The target, a nucleotidyltransferase domain protein from Bacillota: MRKIISSRIDKAIKEFCELLKQQLGGKLLATRLFGSVARGTATPESDIDILVVVKNEDKLTREIVIEAAVDINLKYDVVISPIIMSAARYSGPLFQETFFYKSIQEEGIPL

The starting binder, a nanobody: QLQLVETGGGLVKPGGSLRLSCVVSGFTSSNYELAWVRQAPGKELEWVSSINSRDGSIYYEDSVKGRFTISTDNAKNTLYLQMSSLKPEDTAVYYCARIDLDYLPKVYWGQGTQVTVSS

The predicted pose of the binder on its target:
Amino acid sequence: MRKIISSRIDKAIKEFCELLKQQLGGKLLATRLFGSVARGTATPESDIDILVVVKNEDKLTREIVIEAAVDINLKYDVVISPIIMSAARYSGPLFQETFFYKSIQEEGIPL
Amino acid sequence: QLQLVETGGGLVKPGGSLRLSCVVSGFTSSNYELAWVRQAPGKELEWVSSINSRDGSIYYEDSVKGRFTISTDNAKNTLYLQMSSLKPEDTAVYYCARIDLDYLPKVYWGQGTQVTVSS
């Protein structure tokens, strides 16, 4: 199925991911687009939902991700909504039973 | 068969050393990390150290940096963790893990080996 991604949204996602690689380095494991943008059903009110998988969740890591999202949101007039998870929590049975996990498995786009 | 088998845990006094080993077999993907992840009593899992398969880059959690050394022996399909200057707060079950990165992150776990640091 073809996903709908505008040029502005695509540039925002790319730059957000590059900032994360730059500032997190080896602490970052993966990023994945999900939600209505990934499905191609986004409206002008839709967030750009991005799963950010890290090695360990800590305050500094969360601040880096949130600050990067704020910076990109201002620059491109978009709403990136990051969800931050450790690899352990992502792989855990509680999370794997959620609708959110199932949505990522079905429609997630590697970034 | 996908296998991760840890050995080398035990009881040691503060300041002591242990070497953990993990034999890894049955995996076919080329984009992965091998890791040591620990869980102290009543705590969440904590990533201790890892090696990336593609560029060999190494990660250490700050609390173990300078005391722990991760390495591999590819001829033996074995991941090692050399632990020195052990502290009571290093007491945990240590898991060998493999993280496939070709798709969504998928983590494969060993059964764990207990390390107890006690005076």

The site spans target strand residues Leu29, Ala30, Arg32 and Val53, helix residues Ala87, Ala88, Tyr90, Ser91 and Gln105, and loops that include Lys55, Asn56 and Pro110. The nanobody meets it with its three CDR loops and part of its framework. Numbering is sequential along each chain, not by an antibody scheme. Every complex here is modeled, and every outcome is predicted rather than measured. Each step alters the best binder so far, called the reference, and only improvements are carried forward.

Step 1 combines E33D, L101I and L104R. Binder Glu33 forms a salt bridge with target Lys55, Leu101 grazes target Leu29, and Leu104 rests against target Arg32, Ile104 and Gln105. Predicted affinity after these replacements stands far below that of the reference. No reliable pose emerges. A shorter acid may miss the lysine, and arginine may repel target Arg32, but the effects cannot be separated.

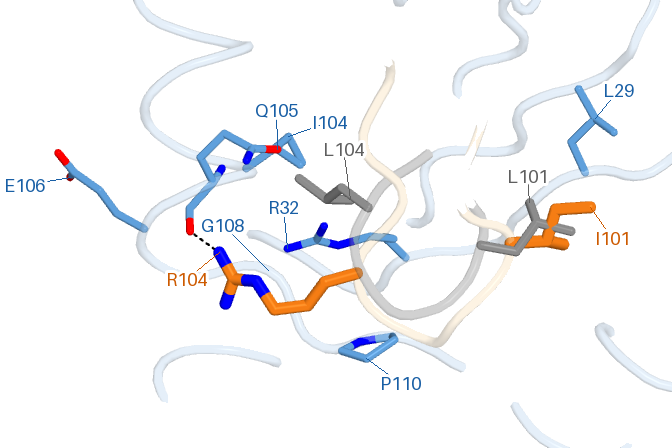
L104R and L101I near target Leu29, Arg32 and Gln105, with old side chains gray, new ones orange and target residues blue. Each close-up shows one of several predicted models, with close polar atoms joined by dashes; the discussion ignores those that don't recur across predictions.

Step 2 pairs L104P with V107I, changing the same leucine and a valine that touches target Ser91. One would expect this variant to bind more weakly than the reference. Of the leucine's partners, proline keeps only target Gln105, while isoleucine adds target Ala87. Either the lost packing or the bulkier branched side chain could be responsible.

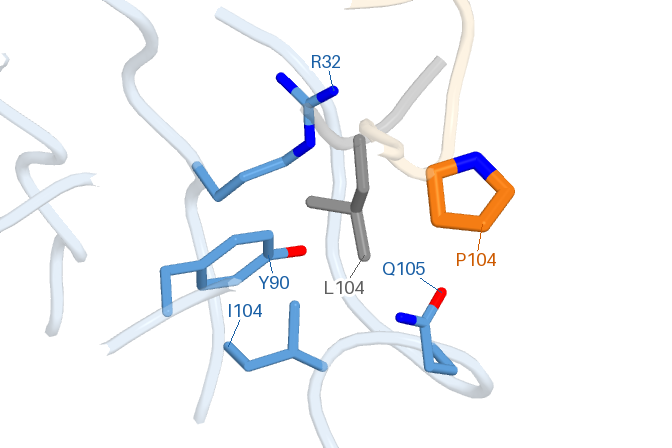
L104P among target Arg32, Tyr90, Ile104 and Gln105.

Step 3 makes Y59F and L101T, where the tyrosine lies against target Lys55 and the leucine brushes target Leu29. Computed scoring places the pair below the reference. The binder's placement is uncertain, so the missing tyrosine hydroxyl and the smaller, more polar threonine both remain possible causes.

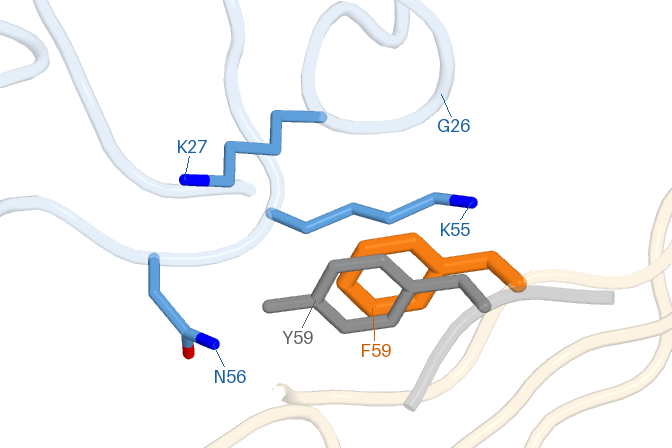
Y59F beside target Gly26, Lys27, Lys55 and Asn56.

Step 4 introduces L101W, L104Y and V107Q at CDR3 positions facing target Leu29, Arg32 and Ser91, respectively. Modeled affinity stands far below that of the reference. No dependable complex results; two large rings may crowd the loop, or glutamine may suit its site less than nonpolar valine.

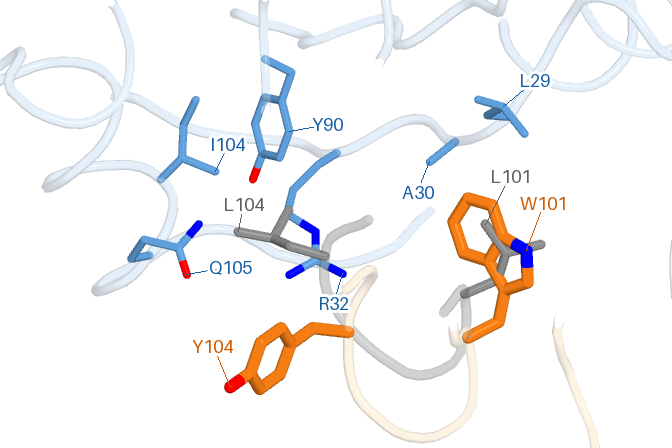
L104Y and L101W, laid onto the earlier pose, near target Leu29, Arg32 and Tyr90.

Step 5 applies E33M, Y59S and L104Q. The first two original residues touch target Lys55, and the leucine meets target Arg32, Ile104 and Gln105. One would expect far weaker binding than the reference offers. The pose is unresolved, plausibly because the lysine loses both a countercharge and an aromatic neighbor.

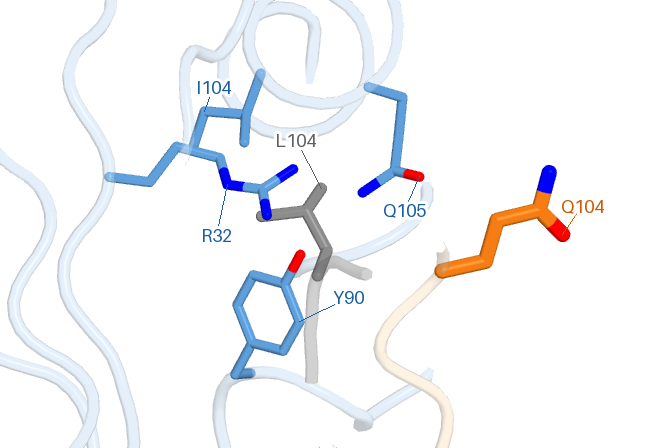
L104Q, laid onto the earlier pose, with target Arg32, Tyr90, Ile104 and Gln105.

Step 6 makes E33P alone, replacing the CDR1 partner of target Lys55. The prediction places it far below the reference, with no trustworthy pose. Proline cannot form the salt bridge, which suggests that the charge pair matters, although it may also distort the backbone.

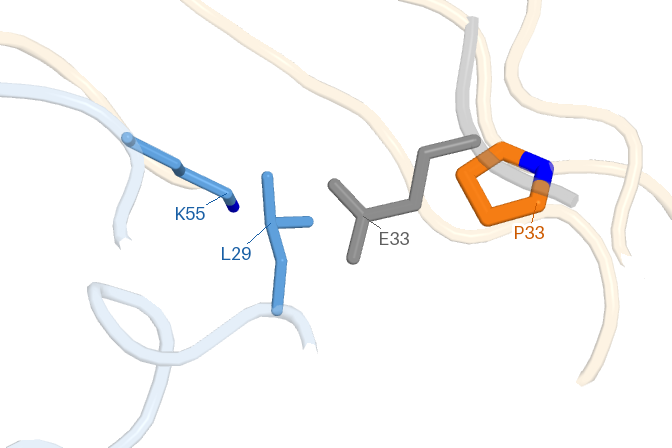
E33P, laid onto the earlier pose, near target Leu29 and Lys55.

Step 7, K106P, replaces a lysine with no lasting target contact. Predicted affinity stands about level with that of the reference. Proline also stays clear of the target, while binder Leu104 trades packing against target Gln105 for a backbone hydrogen bond to target Tyr90. The lysine appears dispensable here.

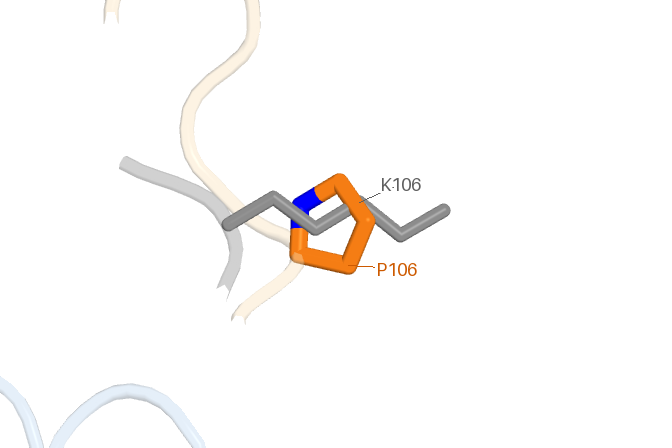
K106P, with no target residue close enough to draw.

Step 8, L104D, puts an acid in place of the leucine lying against target Arg32, Ile104 and Gln105. One would expect this variant to bind about as tightly as the reference. Aspartate hydrogen-bonds to target Tyr90 and Gln105, and binder Val107 gains a backbone hydrogen bond to target Ser91. Polar contacts seem to offset the lost packing, so this position need not be hydrophobic.

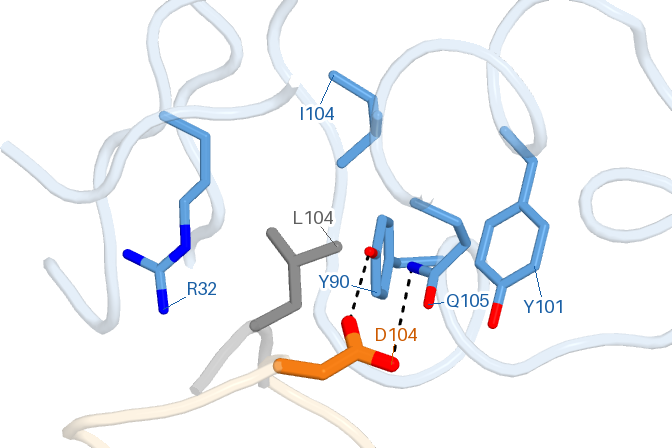
L104D among target Arg32, Tyr90, Ile104 and Gln105.

Step 9, P105L, changes a proline seated on target Ala30 and Tyr90. Computed scoring places it above the reference. Leucine keeps both contacts and reaches target Arg32 and Val53, while the backbone of binder Leu104 bonds to target Tyr90. The longer nonpolar side chain probably fills the space between strands and helix better, and removing proline may free the backbone. P105L joins the reference.

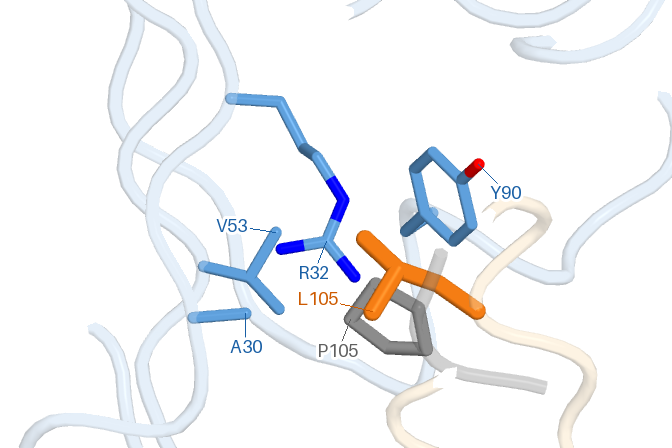
P105L with target Ala30, Arg32, Val53 and Tyr90.

Step 10 combines L104P, K106R and V107I. The leucine now contacts target Tyr90 and Gln105, the lysine has no steady partner, and the valine touches target Ser91. Predicted affinity stands roughly level with that of the reference. Proline keeps the packing on target Gln105, arginine grazes that residue, and isoleucine adds target Ala87. Binder Tyr103 gains contacts with target Glu106, Glu107 and Gly108, yet these bring no net benefit.

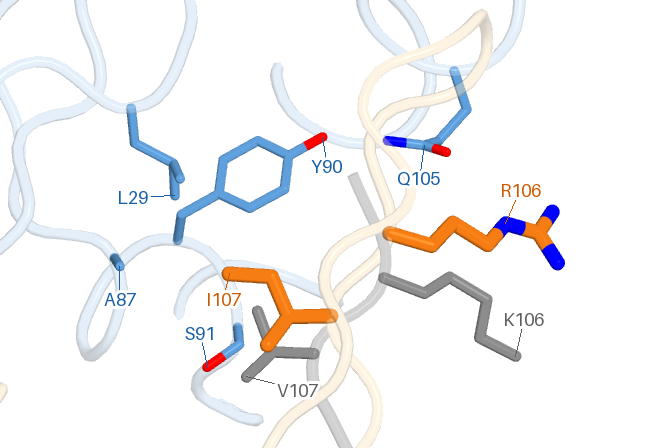
V107I and K106R near target Ala87, Ser91 and Gln105.

Step 11 makes Y59P, L105I and V107W. The tyrosine now covers target Gly26, Lys27 and Lys55, the leucine sits by target Ala30 and Tyr90, and the valine meets target Ser91. One would expect this variant to bind far more weakly than the reference. It finds no convincing pose. Lost aromatic packing, altered branching or tryptophan's bulk could each contribute.

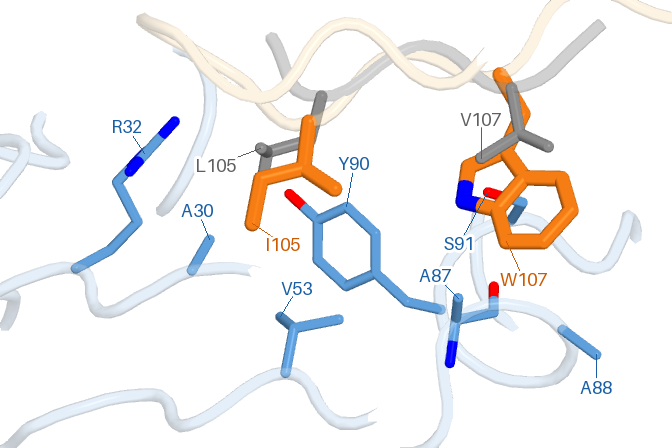
L105I and V107W near target Ala30, Ala87, Tyr90 and Ser91.

Step 12, N52R, alters a CDR2 asparagine that makes no consistent target contact. The prediction places it far below the reference. Arginine only skims target Leu28 and Leu29, which does not explain the loss. A long cation may be unwelcome near this lysine-bearing part of the target.

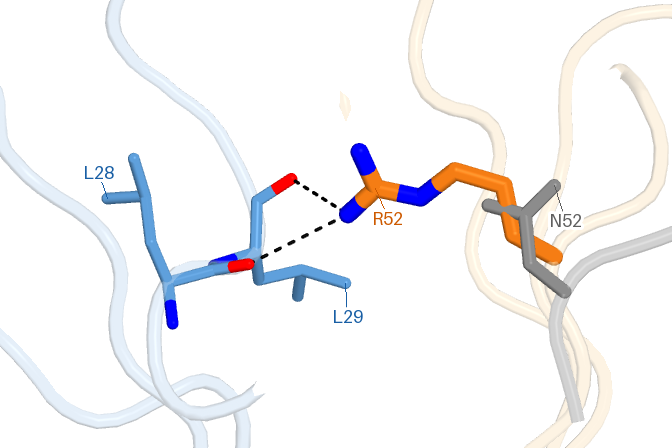
N52R beside target Leu28 and Leu29.

Step 13 brings Y59R, I99L and D102K. The tyrosine lies on target Gly26, Lys27 and Lys55, the isoleucine on target Leu29, and the aspartate just reaches target Arg32. Modeled affinity stands below that of the reference. The binder adopts a different pose: arginine forms a salt bridge with target Glu97 but sits near the like charge of target Lys102, leucine meets target Thr98, and lysine finds no partner. Added positive charge may disfavor the original, basic site.

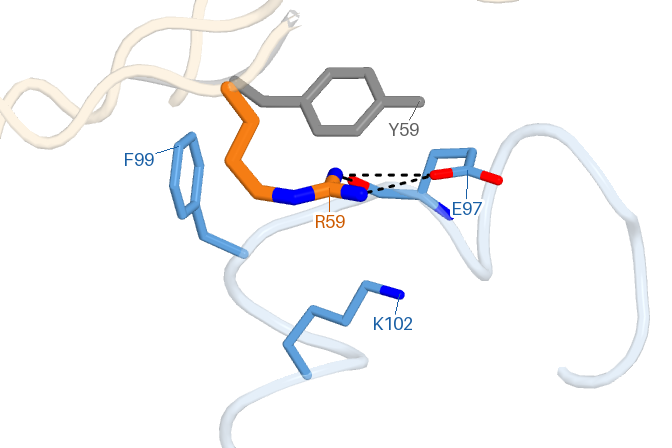
Y59R, with the old binder laid onto the new pose, near target Glu97, Phe99 and Lys102.

Step 14 pairs S50E with L104W. The serine hydrogen-bonds to target Lys55, and the leucine contacts target Tyr90 and Gln105. One would expect binding far weaker than that of the reference. No pose can be assigned with confidence. Glutamate complements lysine in charge, but it may be too long for the space, or tryptophan too large for its own.

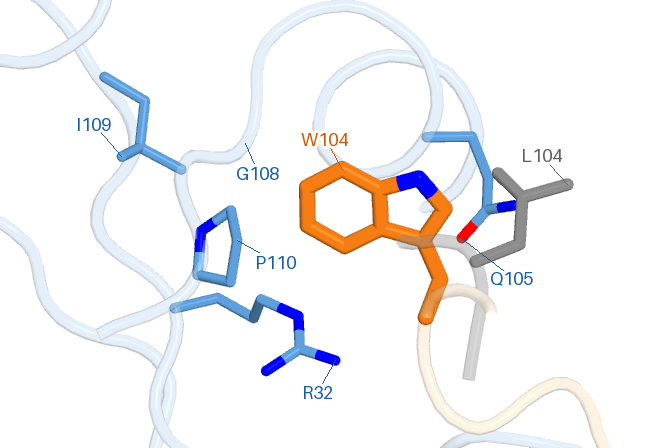
L104W near target Arg32, Gln105 and Pro110.

Step 15 makes I99M and D102A, at residues that pack against target Leu29 and graze target Arg32, respectively. Computed scoring places the pair below the reference. Methionine adds target Ala87 and alanine still brushes the arginine, so the contacts do not account for the decline. Methionine's flexibility or the lost negative charge might.

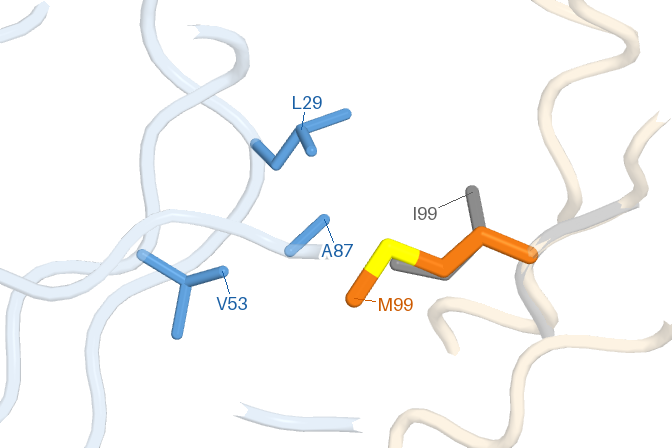
I99M with target Leu29, Val53 and Ala87.

Step 16 applies L104P and K106R, replacing the leucine beside target Tyr90 and Gln105 and the unengaged lysine. Predicted affinity stands above that of the reference, and both are kept. Proline rests on target Gln105, which arginine lightly touches. Binder Tyr103 gains a hydrogen bond to the backbone of target Glu107 and packing on target Gly108 and Pro110, perhaps because proline reshapes the loop. Step 10 differs only by V107I, so that replacement appears to cancel the gain.

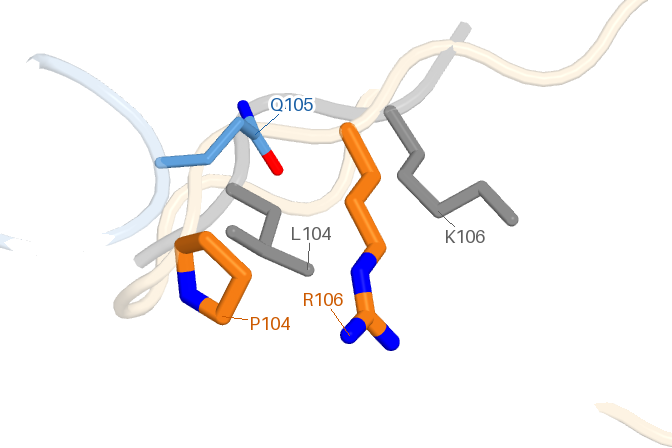
L104P and K106R beside target Gln105.

Step 17 combines Y103H, P104E and L105Y. The tyrosine lies along the target from Gln105 to Pro110, the proline touches target Gln105, and the leucine packs against target Ala30 and Tyr90. One would expect this variant to bind far more weakly than the reference. Histidine and glutamate make only glancing contacts. The new tyrosine keeps the leucine's packing but not its backbone hydrogen bonds, and binder Leu101 and Asp102 lose theirs to target Arg32, suggesting that the loop has been unseated.

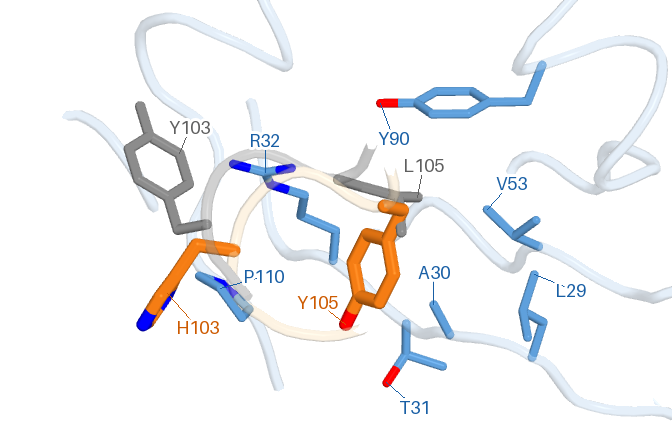
L105Y and Y103H near target Ala30, Arg32, Tyr90 and Pro110.

Step 18 makes I99V, Y103A and V107F. The isoleucine touches target Leu29, the tyrosine follows the target from Gln105 to Pro110, and the valine meets target Ser91. Computed scoring places this variant above the reference, and all three are kept. Binder Val99 retains target Leu29, Ala103 holds only target Pro110, and Phe107 spreads across target Leu29, Ala87, Tyr90 and Ser91. Binder Tyr59 gains a hydrogen bond to target Asn56, while binder Trp109 loses its helix contacts. The flat phenyl ring may repay the losses by bridging strand and helix, though no variant isolates it.

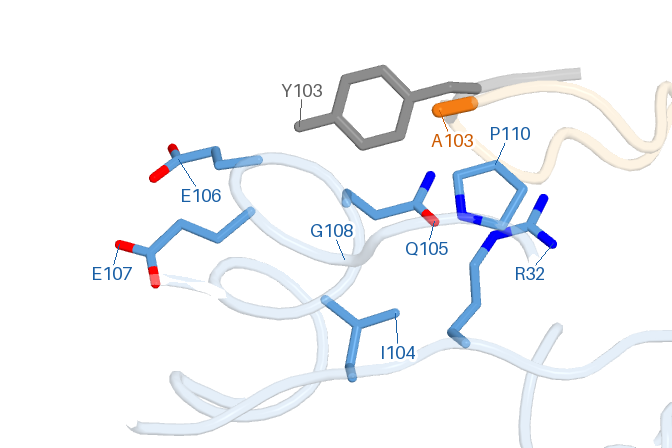
Y103A beside target Gln105, Glu106, Glu107, Gly108 and Pro110.

The best design carries I99V, Y103A, L104P, P105L, K106R and V107F, and is predicted to bind far better than the start: QLQLVETGGGLVKPGGSLRLSCVVSGFTSSNYELAWVRQAPGKELEWVSSINSRDGSIYYEDSVKGRFTISTDNAKNTLYLQMSSLKPEDTAVYYCARVDLDAPLRFYWGQGTQVTVSS

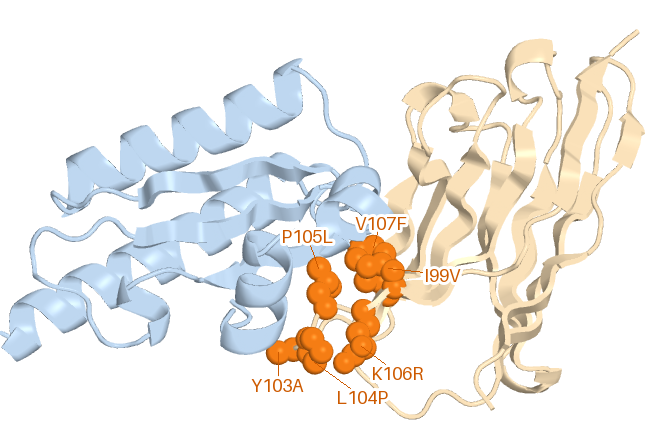
The final complex, with the target pale blue, the binder pale orange and the changed side chains as orange spheres.

The predictions favor a binder that surrounds target Lys55 with an acid at position 33, a small hydrogen-bonding residue at 50, and aromatic rings at 47 and 59, while framework Leu45 covers target Ala88. In CDR3, they favor aliphatic residues at 99 and 101 against target Leu29, leucine at 105 against target Ala30 and Tyr90, and a backbone that can hydrogen-bond to target Arg32 and Gln105. Binder Pro104 with Arg106, and Phe107 with Val99 and Ala103, are supported as groups.

They disfavor proline at binder position 33, arginine at 52 and isoleucine at 107. With less certainty, since these changes come in combinations, they also argue against replacing binder Tyr59, removing the acid at 102, or placing large aromatic side chains at 104 and 105.